# Side-chain preferences of a nanobody designed against a Natrialbaceae protein

The target was a carboxypeptidase regulatory-like domain-containing protein from the archaeal family Natrialbaceae. The site comprised several β-strands, neighbouring loops and a C-terminal tail rich in arginine and proline.

Target sequence: MQIERSLVLEISRHEVPVGRPITVRVRDKGNNPIEGALVEAGSKRKQTDGRGRCEIAFRSPGFWKLVATKSPTERVRYRSASTLVRAIPRSTTDRRPRRVGPPTR

Starting nanobody (VHH) sequence: QVQLQESGGGLVQPGGSLRLSCAASGFTFSDYHMYWVRQAPGEGREWVSVIQENDGRTYYADSVKGRFTIARDNVKNTLYLLMDSLKSDDTAVYYCAAEKADSPHPWGDLHWGQGTQVTVSS

The two are predicted to dock like this:
Amino acid sequence: MQIERSLVLEISRHEVPVGRPITVRVRDKGNNPIEGALVEAGSKRKQTDGRGRCEIAFRSPGFWKLVATKSPTERVRYRSASTLVRAIPRSTTDRRPRRVGPPTR
Amino acid sequence: QVQLQESGGGLVQPGGSLRLSCAASGFTFSDYHMYWVRQAPGEGREWVSVIQENDGRTYYADSVKGRFTIARDNVKNTLYLLMDSLKSDDTAVYYCAAEKADSPHPWGDLHWGQGTQVTVSS
């Protein structure tokens, strides 16, 4: 029987210029850092360090979803978390969002 | 079963205001990220605004920032879009959408309403 721990995903900026990294922190609800959590945004993948942190930068403007997960152990299962970040264009000619927002079906 | 029903659309003059509502049922509303998306005639869908489950943080498309306000009421299970200073370019069908916040897959689990028409015309 596994214990469930919920991940909490925190970011240093919610709107960030393309190319400027943000700090991502993954913790549990008790404010304990979660090492080795996988943070994904599109094709980018980063793992958190011993302080529960990693850095991510975006190469394209648009609306990005960050998802934090962690592989279960025999004793613990991790409930994933997500948050949204807006990458701001570096110039006005690069304003068109990439396909990282909701699918347009 | 997730159900989303938009209302509050209509015909309005440029510079006017509308409030859209999205009534939600069949799920724990407070566990979901909520979205407004619009589709103008002959165009693809464009995201408009987002309100996150976890901290209630909001995001807006540049085209509506400063004019539109997204809000949610977790007691009434209702999402709102307050639309001010409307322009002809805002004419579209407006959809609400919901995604469970603990989903491990980006955009794979969106649920959509039927849409409500907003027409901005003199």

All structures and binding outcomes described here were computed rather than measured. Residues were numbered sequentially along each chain, without an antibody numbering scheme. Each variant was built on the best design so far, termed the current lead.

## The binder's CDR2 and CDR3 loops

The first variant, V50W in CDR2 with W107T in CDR3, was predicted to impair binding relative to the starting design. It added an indole ring to one loop and removed one from the other. Neither design could be placed reliably on the target, so contacts offered no explanation.

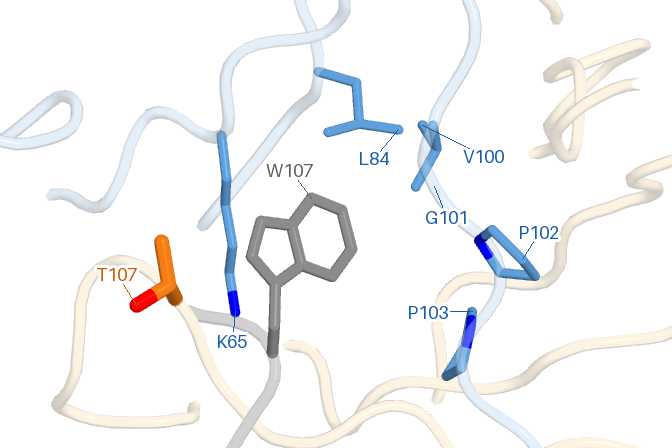
W107T is shown with the old side chain in gray, the new one in orange and target residues, including V100 to P103, in blue. These views use one predicted model apiece and draw its polar contacts as dashes; a bond that most other predictions lack is treated as absent in the text.

Combining E99Q, H105Y and W107Y left predicted binding essentially unchanged. With one charge fewer and two new tyrosines in CDR3, the binder still lacked a dependable orientation, and the starting design was kept.

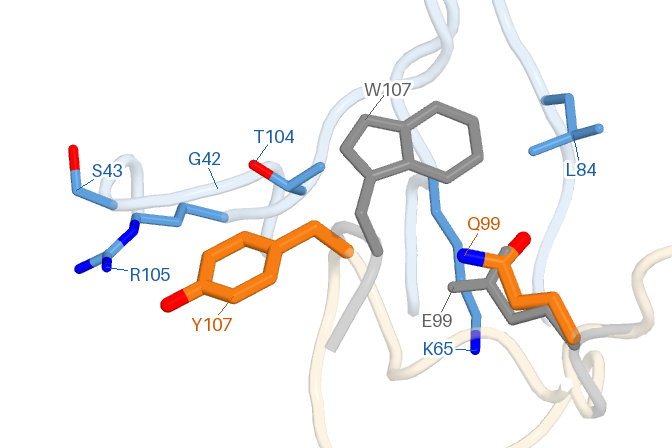
W107Y and E99Q are shown with target G42, S43, K65 and L84, with the old binder overlaid on the new pose.

Y59A with A101F was predicted to impair binding. CDR2 lost an aromatic ring and CDR3 gained one, but without a reliable complex neither change could be tied to a contact.

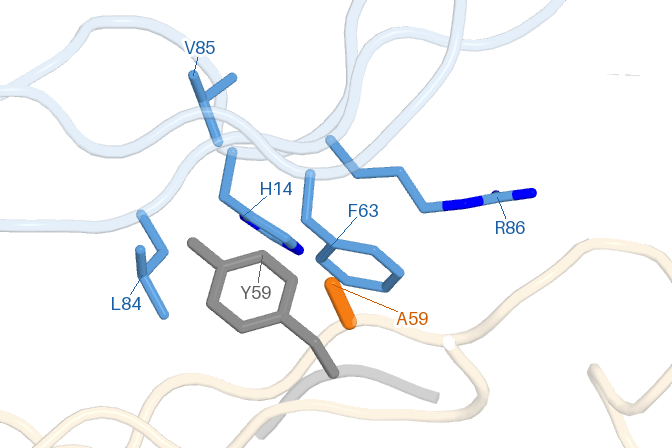
Y59A is shown with target H14, F63, L84 and R86.

Impaired binding was also predicted for Q52R with E99S. Both substitutions made the binder more positive, which might suit an arginine-rich site poorly, although its placement was too uncertain to support that inference.

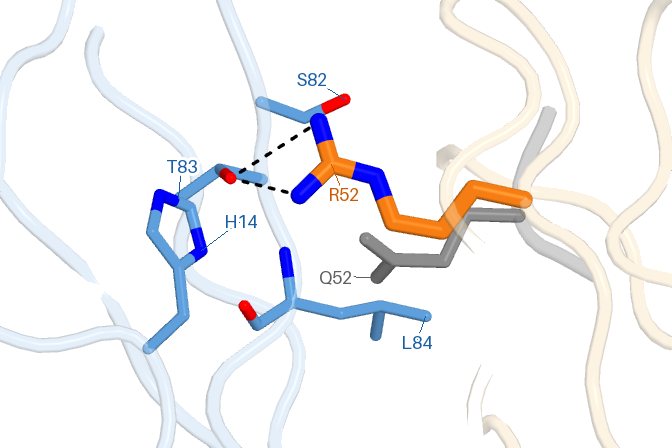
Q52R is shown with target H14 and S82 to L84, with the old binder overlaid on the new pose.

E99N, W107N and G108E together were predicted to impair binding. They moved a negative charge along CDR3 and removed a large hydrophobic side chain, again without yielding interpretable contacts.

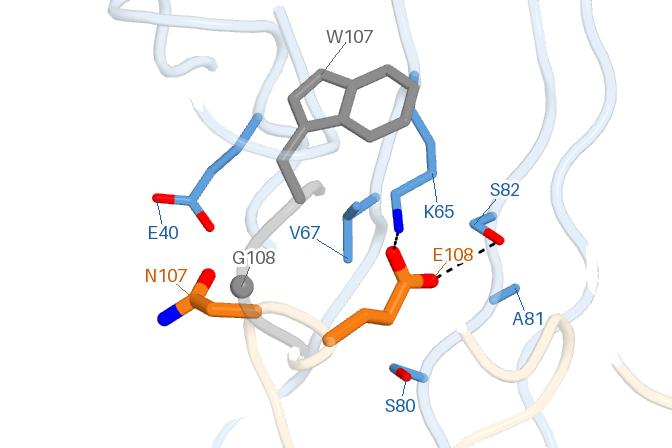
W107N and G108E are shown with target E40, K65 and V67, with the old binder overlaid on the new pose.

P104Q alone was predicted to impair binding. Exchanging the proline ring for a flexible polar chain may have loosened CDR3, but neither model was firm enough to show this. The starting design remained the current lead.

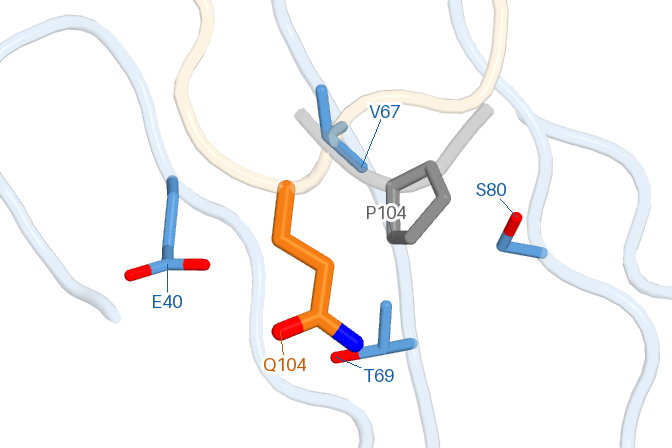
P104Q is shown with target E40, V67, T69 and S80.

## The target strands around K65 and S82

H33W in CDR1 with P106I in CDR3 was predicted to improve binding, and both were carried forward. Where the starting design had no settled placement, binder W33 now lay against target K65, S82, T83 and L84 and hydrogen-bonded to S82, while binder I106 rested on target F63. An indole can cover leucine and the aliphatic part of lysine while donating a hydrogen bond, which plausibly suited this mixed surface. The two substitutions were not tested separately.

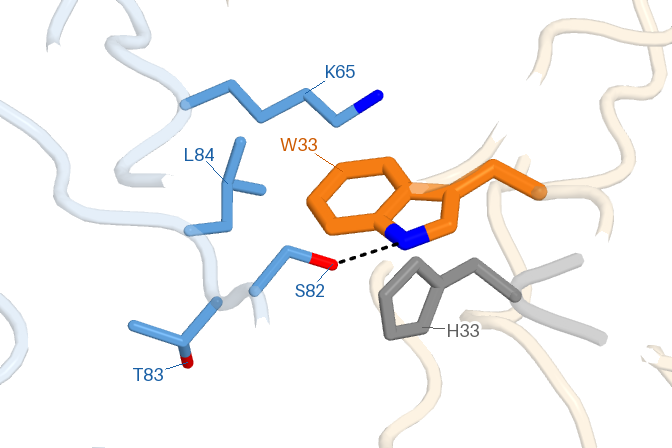
H33W is shown with target K65, S82, T83 and L84.

On this background, P104L with I106D was predicted to impair binding. Binder P104 had packed against target E40 and shared a main-chain hydrogen bond with target G42, and I106 had covered target F63. The variant could no longer be positioned reliably. A carboxylate beside phenylalanine was a likely liability, though the longer side chain at 104 may also have contributed.

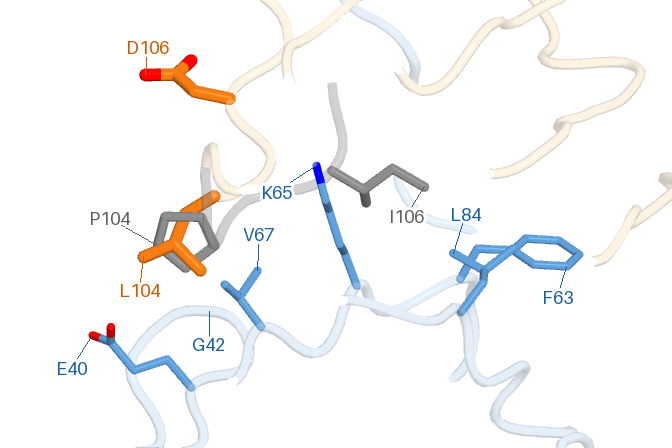
P104L and I106D are shown with target E40, G42, F63 and V67.

Q52S, E99S and K100G made no appreciable difference to predicted binding and were not retained. Binder position 52 lost its hydrogen bond to the target S82 backbone, and the salt bridge from position 99 to target K65 dwindled to a marginal contact. Binder G100 preserved the main-chain bond to K65, which required no side chain. The three original side chains appeared collectively dispensable in this background.

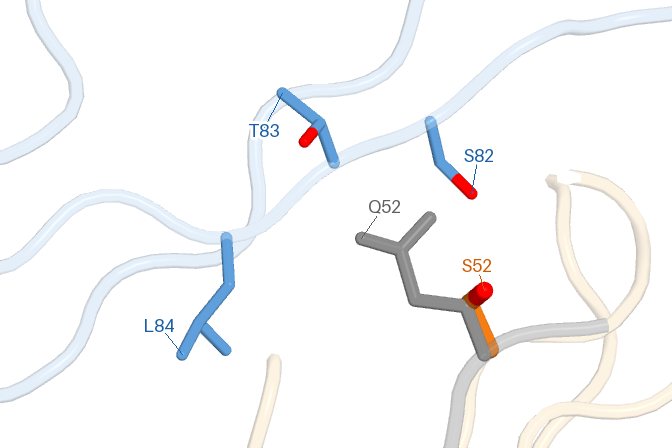
Q52S is shown with target S82, T83 and L84.

The combination of K100G, S103T and I106N was predicted to impair binding. In the current lead, the backbones of binder residues 100 and 103 bonded to target K65 and I106 contacted target F63, whereas the variant had no trustworthy placement. A polar group facing F63 was a plausible cause, as with I106D, but was not isolated.

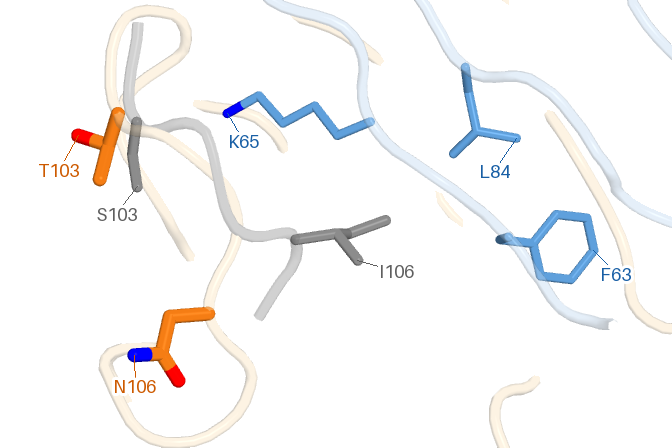
S103T and I106N are shown with target F63, K65 and L84.

E53D in CDR2 was predicted to improve binding and entered the current lead. The shorter acid gave up a hydrogen bond to target S82, which it now only grazed. Elsewhere, binder W47 gained a main-chain hydrogen bond with target V100, and binder Y59 bonded to target H14. The benefit therefore seemed indirect, perhaps because a shorter side chain let the binder settle differently.

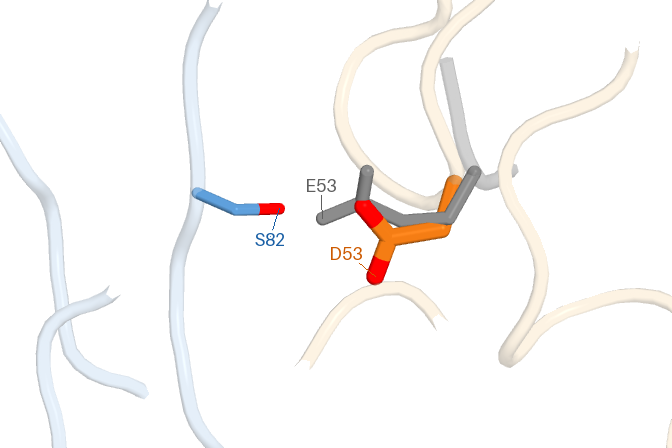
E53D is shown with target S82.

Pairing Q52S with G108R was predicted to impair binding. Binder Q52 by now hydrogen-bonded to target T83 and the S82 backbone and packed against T83, whereas serine made no persistent contact. Position 108 did not engage the target steadily in either form. Binder R57 replaced Y59 in bonding to target H14, and the binder S30 backbone reached target R79. Glutamine's wider contacts may have made it harder to spare than before, although a cost from the added arginine could not be excluded.

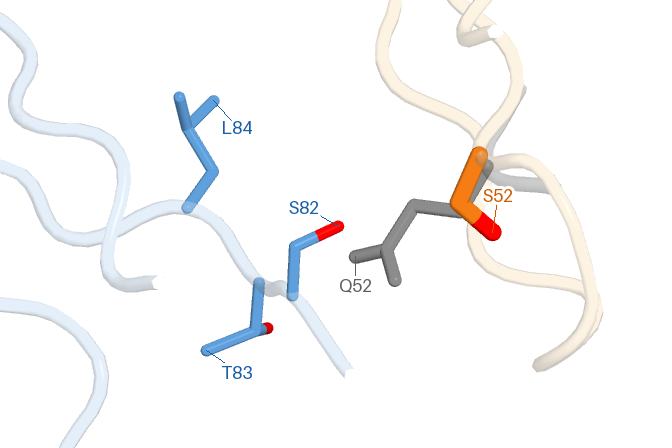
Q52S is shown with target S82 to L84.

## The target patch at E40 and G42 and its neighbouring strands

P104A by itself was predicted to impair binding severely. Proline had contacted target E40 and bonded through its backbone to target G42, but with alanine the whole complex became uncertain. Because alanine retains the carbonyl needed for that bond, the loss more probably reflected reduced packing surface or greater loop flexibility.

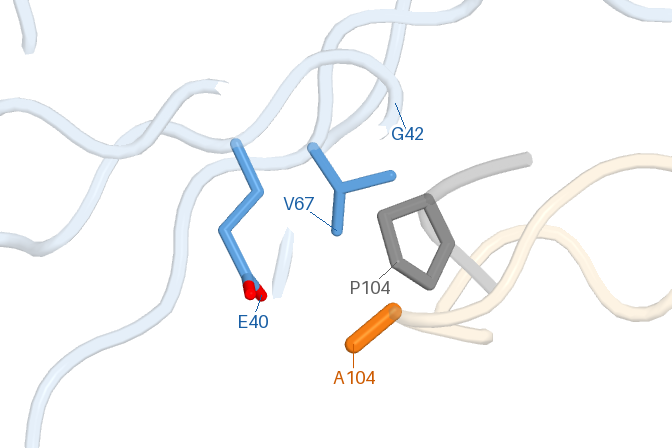
P104A is shown with target E40, G42 and V67.

A large impairment was predicted for W33Q with D53N. Binder Q33 kept the hydrogen bond to target S82 but lost the indole's packing across K65 and S82 to L84, while position 53 stayed marginal. The binder shifted, gaining contacts from V50 to target L84 and from R57 and Y59 to target H14. Meanwhile, its P104 left target E40 and G42, and its V37 left target P102. This suggested that a hydrogen bond at 33 could not replace broad packing, though the lost charge at 53 might also have mattered.

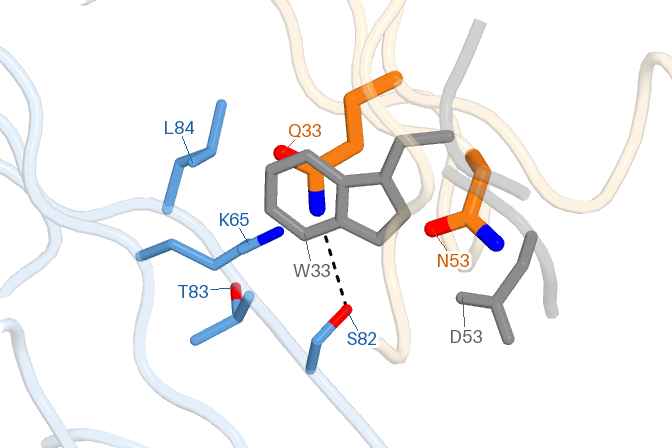
W33Q and D53N are shown with target K65 and S82 to L84.

D31W with P104N was predicted to impair binding greatly. The first substitution removed the acid that had formed a salt bridge with target R79, and the second put a polar amide where proline had met target E40 and G42. No dependable complex remained, and either loss could have been responsible.

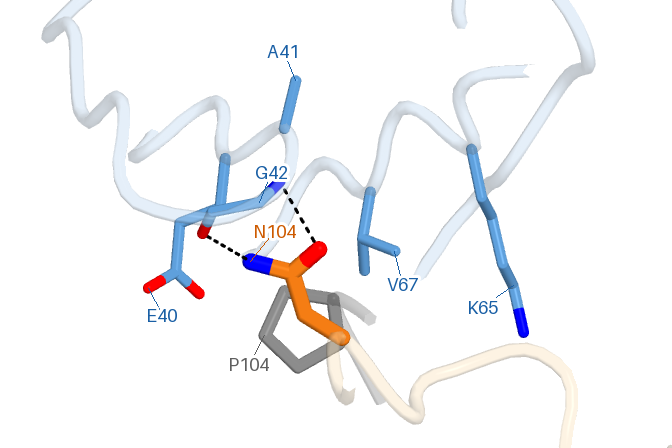
P104N is shown with target E40, A41, G42 and V67.

## Target F63, K65 and the C-terminal tail

Together, D53T, N54I and W107P were predicted to impair binding sharply. Binder D53 and N54 had only brushed target S82 and A81, respectively, whereas W107 had packed against target F63, G101 and P102. The variant could not be placed with confidence. Losing the indole that spanned strand and tail seemed the likeliest cause, although the CDR2 changes confounded the comparison.

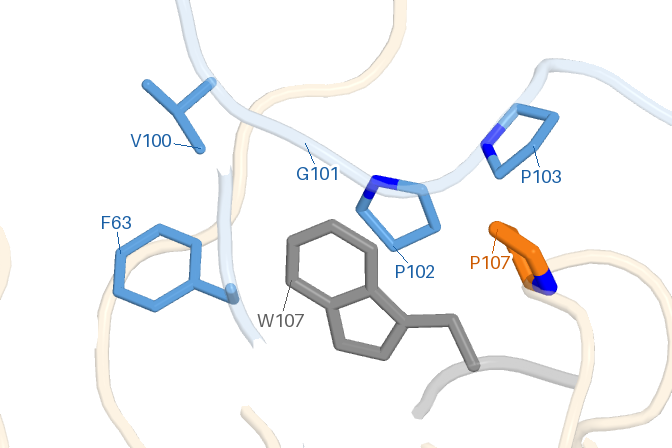
W107P is shown with target F63 and V100 to P103, with the variant overlaid on the earlier design's pose.

E99N, S103T and I106P were predicted to improve binding greatly, and all three were adopted. Binder E99 had by this stage made only glancing contact with target K65, whereas N99 hydrogen-bonded to it. Binder T103 kept the backbone bond to K65, and the restored P106 still packed against target F63. Binder Y35 and V50 also closed onto F63, and the main-chain bond with target V100 passed from binder W47 to R45. The contact of binder V37 with target P102 and the bond from binder Y59 to target H14 were lost.

Threonine and proline may have stiffened CDR3 in a shape that fitted the strand, but no single substitution could be credited. E99N and S103T had each appeared in variants with poorer predictions, so their value probably depended on the surrounding sequence.

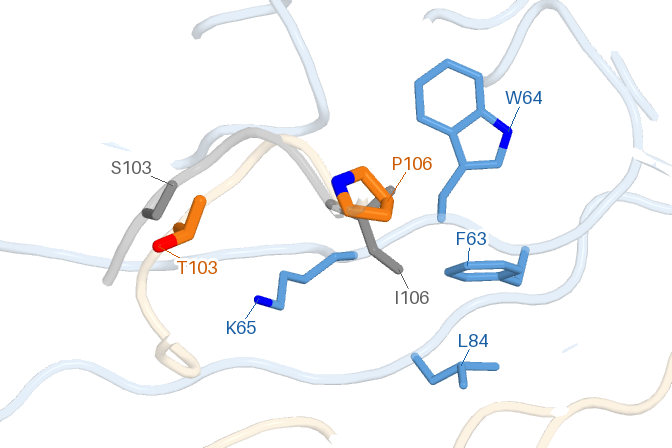
I106P and S103T are shown with target F63, W64, K65 and L84.

P104V with W107R left predicted binding about the same, and the current lead was kept. Binder V104 lacked the main-chain bond to target G42 but packed more widely, against E40, A41, G42 and V67. Tryptophan at 107 had lain along target G101 to P103, whereas arginine packed against V100 and G101 and bonded to the V100 backbone. The binder A101 backbone also gained a bond to target K65. Compact, β-branched valine plausibly supplied some of proline's bulk and restraint, while arginine was long enough to reach the tail.

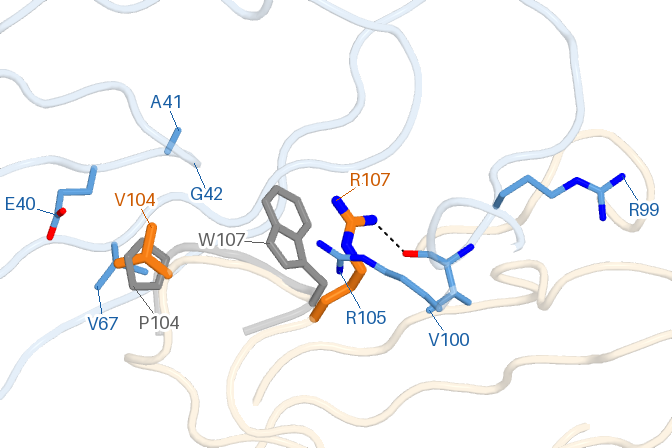
P104V and W107R are shown with target E40, G42, V67 and V100.

## The interface as a whole

The best design carried H33W, E53D, E99N and S103T, with position 106 returned to proline. It was predicted to bind far better than the starting nanobody, and its interface was modelled with confidence.

Final sequence: QVQLQESGGGLVQPGGSLRLSCAASGFTFSDYWMYWVRQAPGEGREWVSVIQDNDGRTYYADSVKGRFTIARDNVKNTLYLLMDSLKSDDTAVYYCAANKADTPHPWGDLHWGQGTQVTVSS

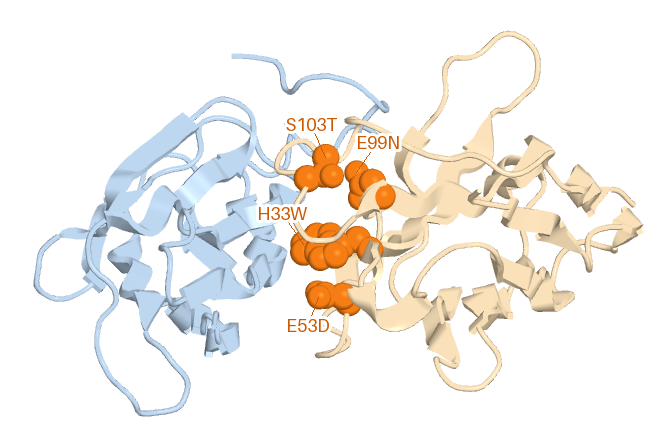
The final complex is shown with the target in pale blue, the binder in pale orange and side chains that differ from the start as orange spheres.

On the strands, the predictions favoured broad nonpolar coverage supported by neutral hydrogen-bonding groups. Binder W33 spanned target K65 and S82 to L84, while binder Y35, W47, V50, Y59 and P106 surrounded target F63. Target K65 was held by binder N99 and the backbones of residues 100 and 103, with no need for a salt bridge. In CDR2, glutamine at 52 reached the target strand, and aspartate was preferred to glutamate at 53.

At the edges, the predictions favoured a compact, conformationally restricted side chain at binder 104, either proline or apparently valine, and a long one at 107, either tryptophan or apparently arginine. The framework also participated, with binder R45 and W47 pairing with the backbone of the target tail and binder D62 forming a salt bridge with target R95.

The clearest substitutions to avoid were alanine and glutamine at 104, each predicted to impair binding on its own. Combined substitutions argued more tentatively against leucine or asparagine there, polar residues at 106, proline at 107 and loss of the aromatic surface at 33.